# A nanobody against an ArsR family regulator from Litoreibacter

The binder covers a mixed surface of helix, loop and strand on its target, an ArsR family transcriptional regulator from Litoreibacter. This surface offers nonpolar side chains to pack against, several basic residues, and backbone groups available for hydrogen bonding.

Target sequence: MKTFDDSTLTLVQAASAYAALGSEQRLSLLRTLTRAGDKGMNIGALGEATGLSGANLTHHLKILAHAGLIKQTRQGRSTICAMADYATFKRLNDFLLAECCADLEGHEHG

Starting nanobody (VHH) sequence: QVQLVETGGGLVQPGGSLRLSCTASGFTFEDHMMNWVRQAPGKGLEWLSGINPILGTTYYADSVKGRFTISRDNAKNTLYLQMNSLQPDDTAVYFCAKGDPDRDIIIGDLGAFDYWGQGTQVTVSS

Predicted complex (target, then binder):
């Protein structure tokens, strides 16, 4: 049951999210986090896996976190990064794919 | 000037529901992560929930997951908290908090919140 959520992205929101994806470095981070699953991985391990470090790594993680594509949580002394949930990515993909279905068959399933 | 004004608090019976609102002004609301925090009598601040400005991704503390729902309406500069299944230990002052754009990256990091509302009292009592 959906209750307080506006599930439709505005053009500005979608553009901002897609801009966050438009980087080789950020795509590498996201693909690495996909393999880590829901438990994620600490920033040090993420840096080692992707070859990013220091301020450059932190910069890209901020962009992803601001867009809502990853989450960062504190566990003890470590910061854990994980991918946003499937529903988040589904909303972004639905922004584009809703137009695709409309062209092909007068989409009725929404 | 940044302003956050909470409304919707009050007295409810155990098992009841309330919806809190936070009206924001003085900044570009749609660019900021927004948060709810509470302070129970005699206790410290407890982060409850946050909502991302771009994709609308939501986050919850374990203590409220499944009972509380955060949402935002960027057109109305308003943040919401729907609270269901309220119990006496939910009694607290509830605050709306704006994240500092440069530091509000780690979920639940209270030190990253630069502006706070004055709070609204929620009392759950029979």
């Amino acid at each position: 049951m959906k209750t307080f959520d506006d599930s439709t992205l505005t053009l500005v929101q979608a553009a901002s999210a897609y801009a966050a994806l438009g980087s080789e470095q950020r795509l590498s981070l996201l693909r690495t986090l996909t393999r880590a699953g829901d438990k994620g991985m600490n920033i040090g391990a993420l840096g080692e896996a992707t070859g990013l470090s220091g301020a450059n790594l932190t910069h890209h993680l901020k962009i992803l976190a601001h867009a809502g594509l990853i989450k960062q949580t504190r566990q003890g002394r470590s910061t854990i990064c994980a991918m946003a949930d499937y529903a988040t990515f589904k909303r972004l993909n639905d922004f584009l794919l809703a137009e695709c279905c409309a062209d092909l068959e007068g989409h009725e399933h929404g | 000037q940044v302003q956050l004004v909470e409304t919707g608090g009050g007295l409810v019976q155990p098992g009841g529901s309330l919806r809190l609102s936070c009206t924001a002004s003085g900044f570009t609301f749609e660019d900021h992560m927004m948060n709810w925090v509470r302070q129970a009598p005699g206790k410290g601040l407890e982060w409850l929930s946050g909502i991302n400005p771009i994709l609308g991704t939501t986050y919850y503390a374990d203590s409220v997951k499944g009972r509380f729902t955060i949402s935002r309406d960027n057109a109305k500069n308003t943040l919401y908290l729907q609270m269901n299944s309220l119990q006496p230990d939910d009694t607290a002052v509830y605050f709306c908090a704006k994240g500092d754009p440069d530091r509000d990256i780690i979920i639940g990091d209270l030190g990253a919140f630069d502006y706070w509302g004055q709070g609204t009292q929620v009392t759950v009592s029979s």

Residues are numbered sequentially along each chain, not by an antibody scheme. All structures and binding changes described here are computational predictions, not observations.

Two binder loops form the starting interface. In CDR2, N52 hydrogen-bonds to the backbone of target A65 and H66, I54 and L55 rest on the helices around target A17 and A67, T57 bonds to target G68 and T88, and Y59 lies against target K71. In CDR3, I105, I106 and I107 gather along the target strand containing Q72.

Each mutant is built on and compared with the working design, the best so far, which at first is the starting nanobody.

## 1. R103P

Were the binder to take on R103P, the predicted result would be a loss of binding. R103 in CDR3 has no stable target contact, and proline only grazes target K62. Nearby, binder I105 and I106 lose their packing against target Q72, so the rigid ring may disturb the loop's fit. The mutation is dropped.

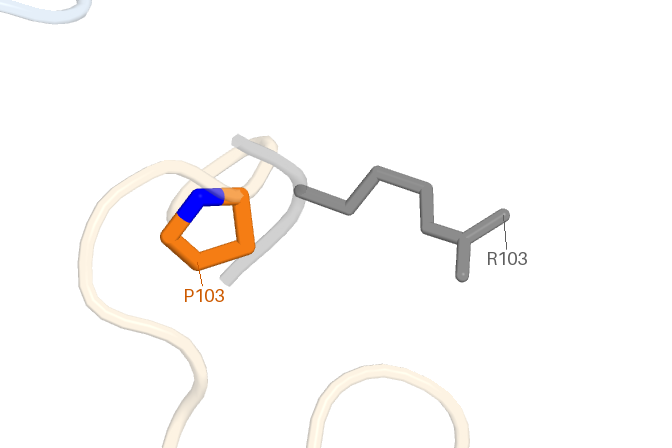
R103P, with the old side chain gray and the new one orange; target residues, blue in these close-ups, are too distant to be drawn here. Only one of the repeated predictions is pictured each time, with dashes for its possible hydrogen bonds; the text follows the consensus of the predictions, so the two can differ.

## 2. D31Y and N52F

The D31Y and N52F changes seem to hurt predicted binding severely. In CDR1, Y31 gains a backbone hydrogen bond to target H66. In CDR2, F52 lies against target A65, H66 and G68 but lacks the amide through which asparagine bonds to the target backbone. That loss may contribute, though the effects of the two mutations cannot be separated. Neither is kept.

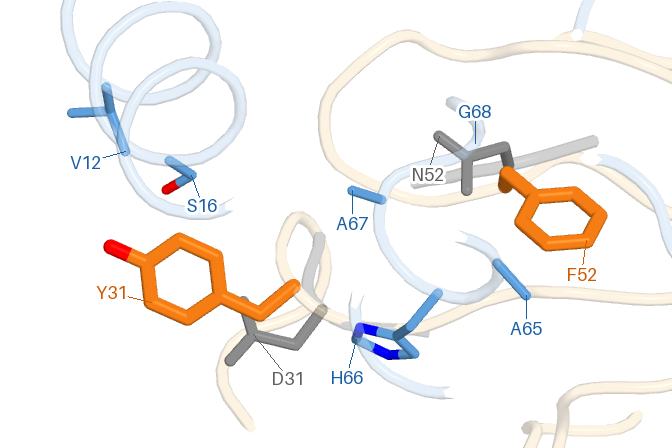
N52F and D31Y with target V12, S16 and A65 to G68.

## 3. N52F and T57N

The model suggests that N52F with T57N leaves affinity about where it was. F52 again gives up the asparagine's hydrogen bonds, while N57 reproduces threonine's bonds to target G68 and T88. New backbone bonds from binder D31 to target H66 and from binder P101 to target K62 may compensate. N52 thus appears replaceable in at least one setting. The working design stays as it is.

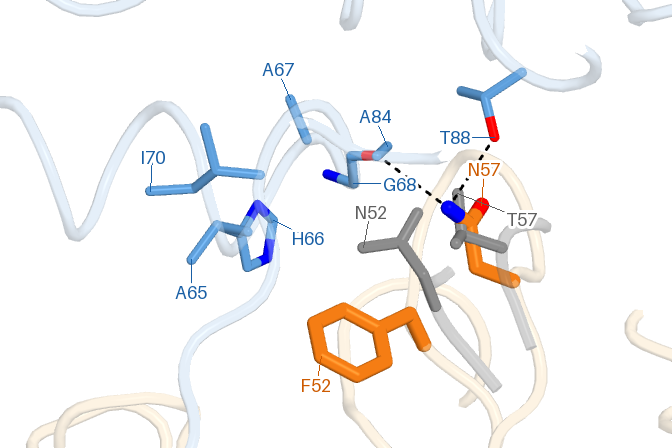
T57N and N52F with target A65 to G68, I70, A84 and T88.

## 4. I54Y

A note on I54Y: it weakens predicted affinity. This CDR2 position keeps its backbone bond to target Q13 and its contact with S16 and H66, but no longer packs against the target alanines A17 and A67. A compact, branched side chain probably fits these small residues better than a broad ring. Isoleucine stays.

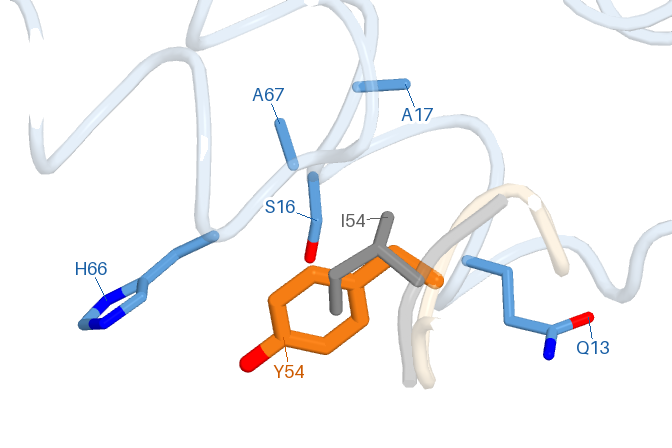
I54Y with target Q13, S16, A17, H66 and A67.

## 5. I106D

Were the binder to take on I106D, essentially no change in binding would be expected. I106 in CDR3 lies across target Q72, T73, R74 and T79. Aspartate retains packing only with R74, but forms a salt bridge to it and a hydrogen bond to Q72. The polar gains appear to balance the lost packing, and the mutation is not carried forward.

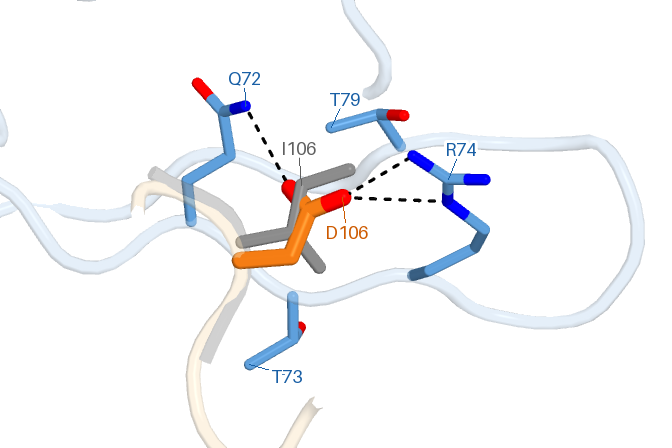
I106D with target Q72, T73, R74 and T79.

## 6. N52H and I106L

The N52H and I106L changes seem to do great harm to modelled binding. They alter the CDR2 residue bonded to target A65 and H66 and the CDR3 residue lying across the target strands. The mutant cannot be placed reliably on the target, so no new contacts explain the loss. Both mutations are set aside.

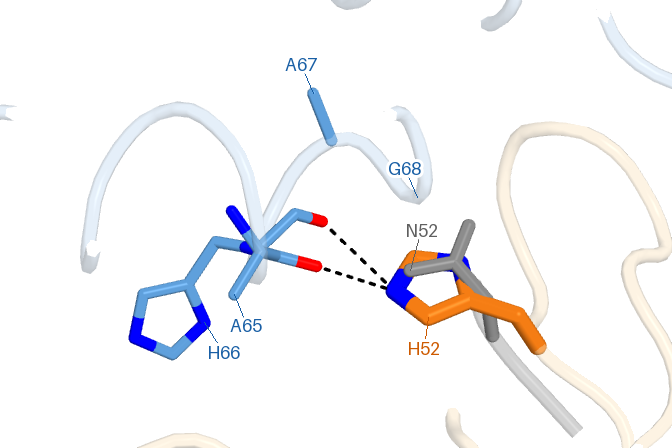
N52H with target A65, H66, A67 and G68.

## 7. N52K and L55M

The model suggests that N52K with L55M leaves affinity far lower than before. In CDR2, a long cation replaces a short amide, and a flexible chain replaces the leucine seated among target L9, A17, L69 and L92. Either could spoil the fit, but the mutant's position on the target is too uncertain to tell. Neither is retained.

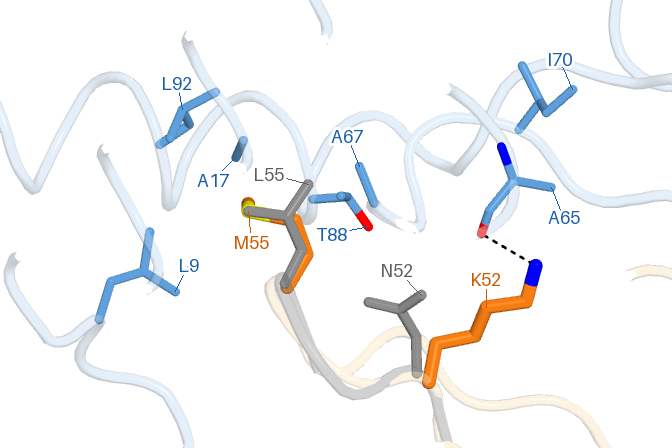
L55M and N52K with target L9, A17, A65, A67, I70, T88 and L92.

## 8. I54R

As for I54R, it weakens computed affinity. Arginine preserves the backbone bond to target Q13 and contact with A67, but loses the packing against target S16, A17 and H66. Binder N52 also slips off target G68. Like tyrosine, arginine is larger and more polar than isoleucine, which probably suits this patch poorly. The working design keeps I54.

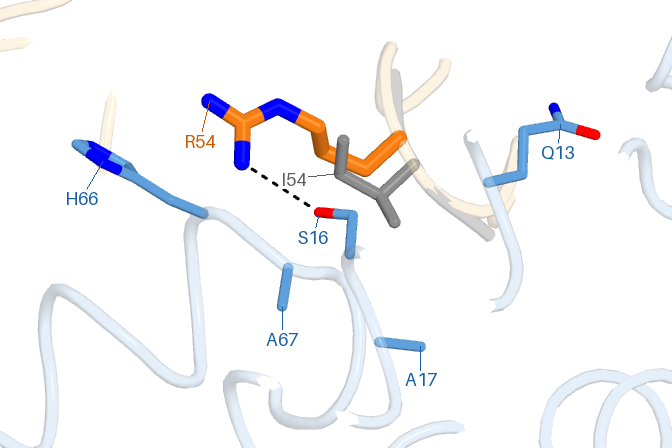
I54R with target Q13, S16, A17, H66 and A67.

## 9. N52S and G56L

Were the binder to take on N52S and G56L, the predicted result would be weaker binding. The shorter S52 merely brushes target H66, A67 and G68, without asparagine's hydrogen bonds. Further along CDR2, L56 exchanges glycine's glancing contact with target R91 for an equally faint one with Q13. Nothing seems to repay the lost bonds, and the pair is discarded.

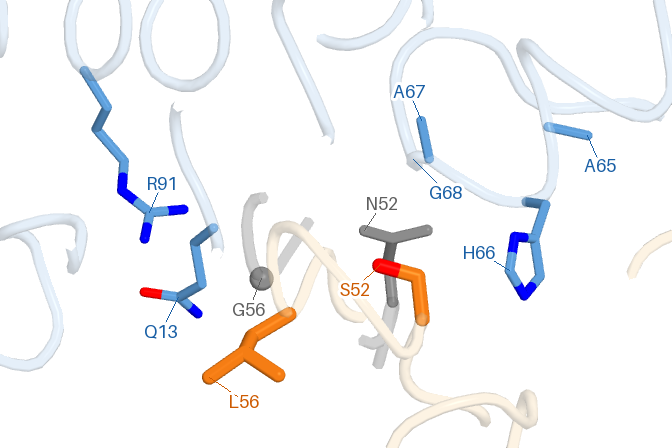
N52S and G56L with target Q13, A65 to G68 and R91.

## 10. R103K

The R103K change seems to help predicted binding. Where arginine has no lasting contact, K103 hydrogen-bonds through its backbone to target K62. Binder P101 does likewise, and binder D31 and P53 engage target H66, although binder I105 loses packing against target Q72. Since the charge is unchanged, the benefit probably comes from how CDR3 settles. This mutant becomes the working design.

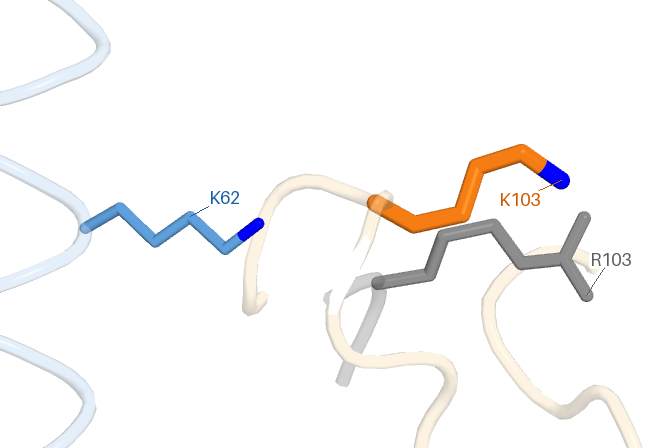
R103K with target K62.

## 11. T57P and F113M

The model suggests that T57P with F113M leaves affinity far higher than before. In the current working design, T57 only skims target G68 and T88, whereas P57 packs against them and may also stiffen CDR2. The backbone bond to target Q13 passes from binder I54 to P53. Position 113 in CDR3 makes no stable target contact with either side chain. Proline offers the more visible explanation, but an indirect effect of methionine cannot be excluded. Both are carried forward.

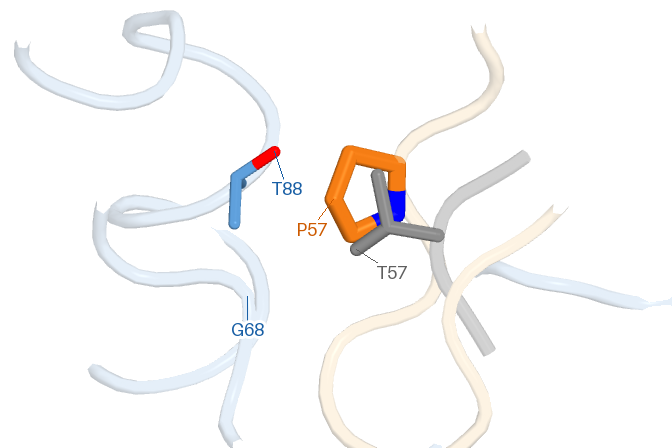
T57P with target G68 and T88.

## 12. D31I

A note on D31I: it leaves predicted affinity about as it is. This CDR1 residue bonds to target H66 through its backbone both before and after, which may explain why exchanging an acidic side chain for a nonpolar one matters so little. The working design retains D31.

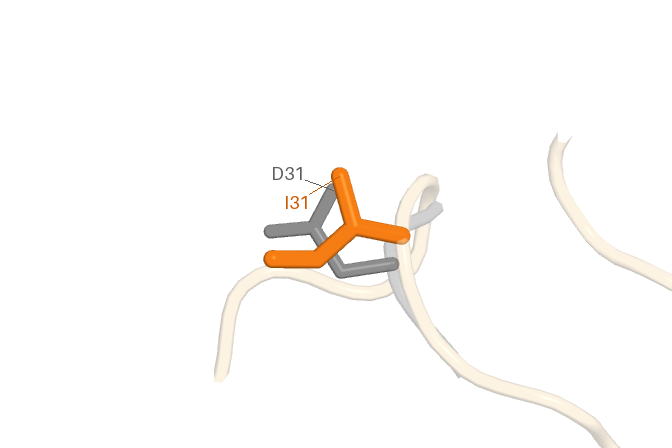
D31I, with no target residue near enough to be drawn.

## 13. Y59F and D109G

Were the binder to take on Y59F and D109G, a large loss of binding would be expected. F59 in CDR2 still rests against target K71. In CDR3, G109 loses aspartate's faint contact with target R74, binder I106 stops packing against target Q72 and R74, and binder I105 loses its backbone bond to Q72. Glycine may loosen the loop, though the missing tyrosine hydroxyl could also matter. Neither mutation is kept.

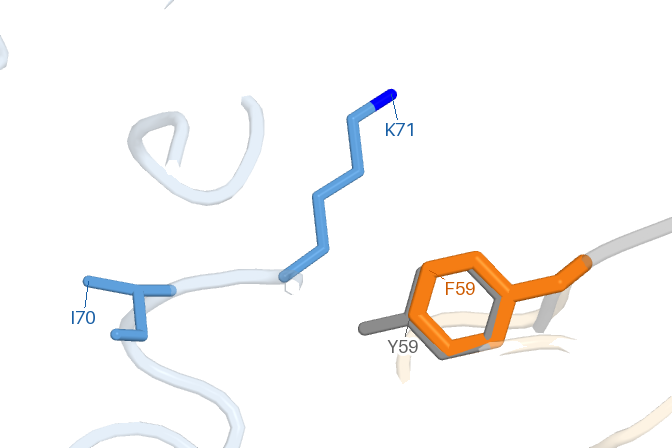
Y59F with target I70 and K71.

## 14. D104L

The D104L change seems to hurt modelled binding. D104 in CDR3 has no persistent target contact, while leucine reaches target T58, L61 and K62. Among other rearrangements, target H66 loses its hydrogen bond from binder N52 and its packing with binder I105, while gaining contact with binder P53. These mixed changes do not clearly explain the decline, but added nonpolar contact is evidently no guarantee of improvement. Aspartate stays.

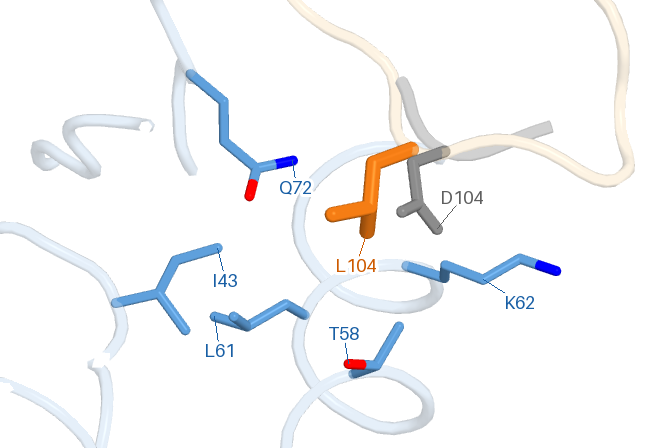
D104L with target I43, T58, L61, K62 and Q72.

## 15. P53N and I54Y

The model suggests that P53N with I54Y leaves affinity much lower than before. The backbone bond to target Q13 moves from binder position 53 to Y54, which again fails to pack against target A17. Backbone bonds from binder D31, L55 and P101 to the target also disappear. Removing proline may relax CDR2 and compound tyrosine's poor fit. The working design is unchanged.

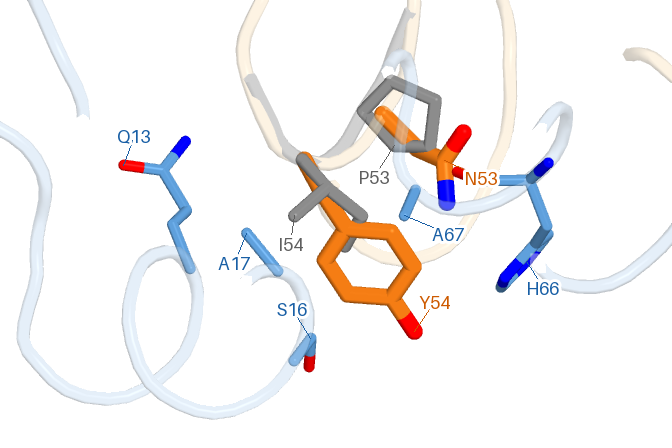
I54Y and P53N with target Q13, S16, A17, H66 and A67.

## 16. L55G

As for L55G, it sharply weakens predicted affinity. L55 nestles among target L9, A17, A67, G68, L69, T88 and L92, and its backbone bonds to target A67 and R91. Glycine gives up all of this for a passing contact with target Q13, and the binder shifts on the surface. The leucine therefore appears to anchor CDR2, and it is retained.

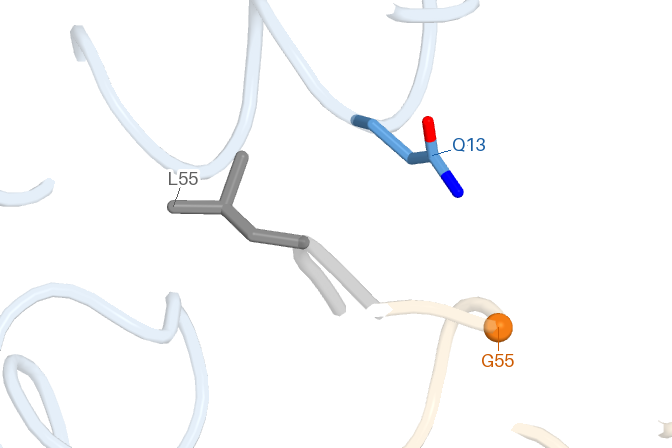
L55G with target Q13, showing the old binder laid onto the new pose.

## 17. P53L and L55E

Were the binder to take on P53L and L55E, the computed result would be a large loss of binding. No trustworthy arrangement of the complex emerges, so new contacts cannot be assigned. Burying glutamate's charge among the target leucines would probably be costly, and replacing the proline bonded to target Q13 may reshape CDR2. Neither mutation is adopted.

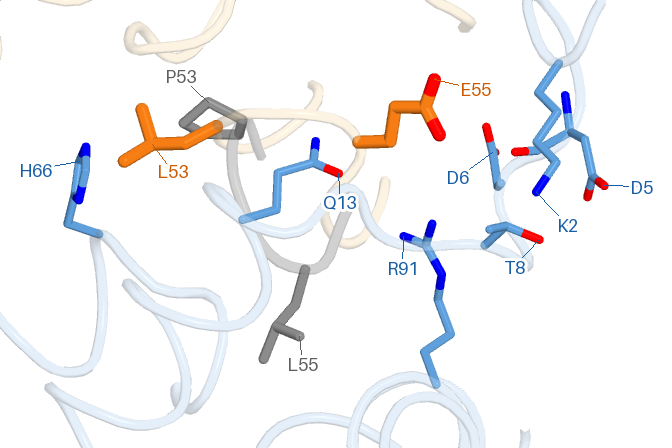
L55E and P53L laid onto the earlier design's pose, with target residues including Q13, H66 and R91.

## What the target asks of a binder

The best design overall is mutant 11, which carries T57P, R103K and F113M. It is predicted to bind far better than the starting nanobody, and its interface is modelled with confidence.

Final sequence: QVQLVETGGGLVQPGGSLRLSCTASGFTFEDHMMNWVRQAPGKGLEWLSGINPILGPTYYADSVKGRFTISRDNAKNTLYLQMNSLQPDDTAVYFCAKGDPDKDIIIGDLGAMDYWGQGTQVTVSS

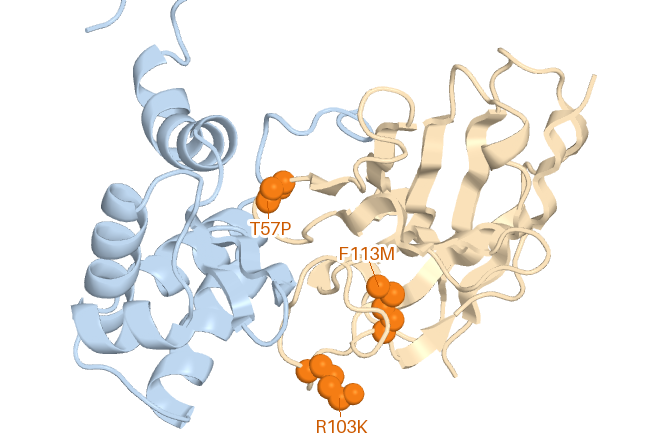
The whole final complex, with the target pale blue, the binder pale orange and the side chains that differ from the start as orange spheres.

The predictions favor branched, nonpolar side chains at the heart of CDR2: L55 in the target's leucine-rich site, and I54 against target A17 and A67. Around them they favor the amide of N52 facing the target backbone, P53, and P57 against target G68 and T88, with Y59 beside target K71. Support for these flanking residues is less direct, since each is changed only within a pair. P57 shares its gain with M113, and one mutant lacking N52 holds level.

In CDR3, the predictions favor lysine at 103 and a loop whose backbone bonds to target K62 through P101 and K103, and to target Q72 through I105 and I107. Binder positions 31 and 106 are more permissive, each accepting isoleucine or aspartate.

The mutations predicted to be worth avoiding are glycine at binder position 55, tyrosine or arginine at 54, proline at 103 and leucine at 104. The paired mutants also counsel caution about a charge at 55, the loss of proline at 53, most tested replacements at 52, and D109G together with Y59F.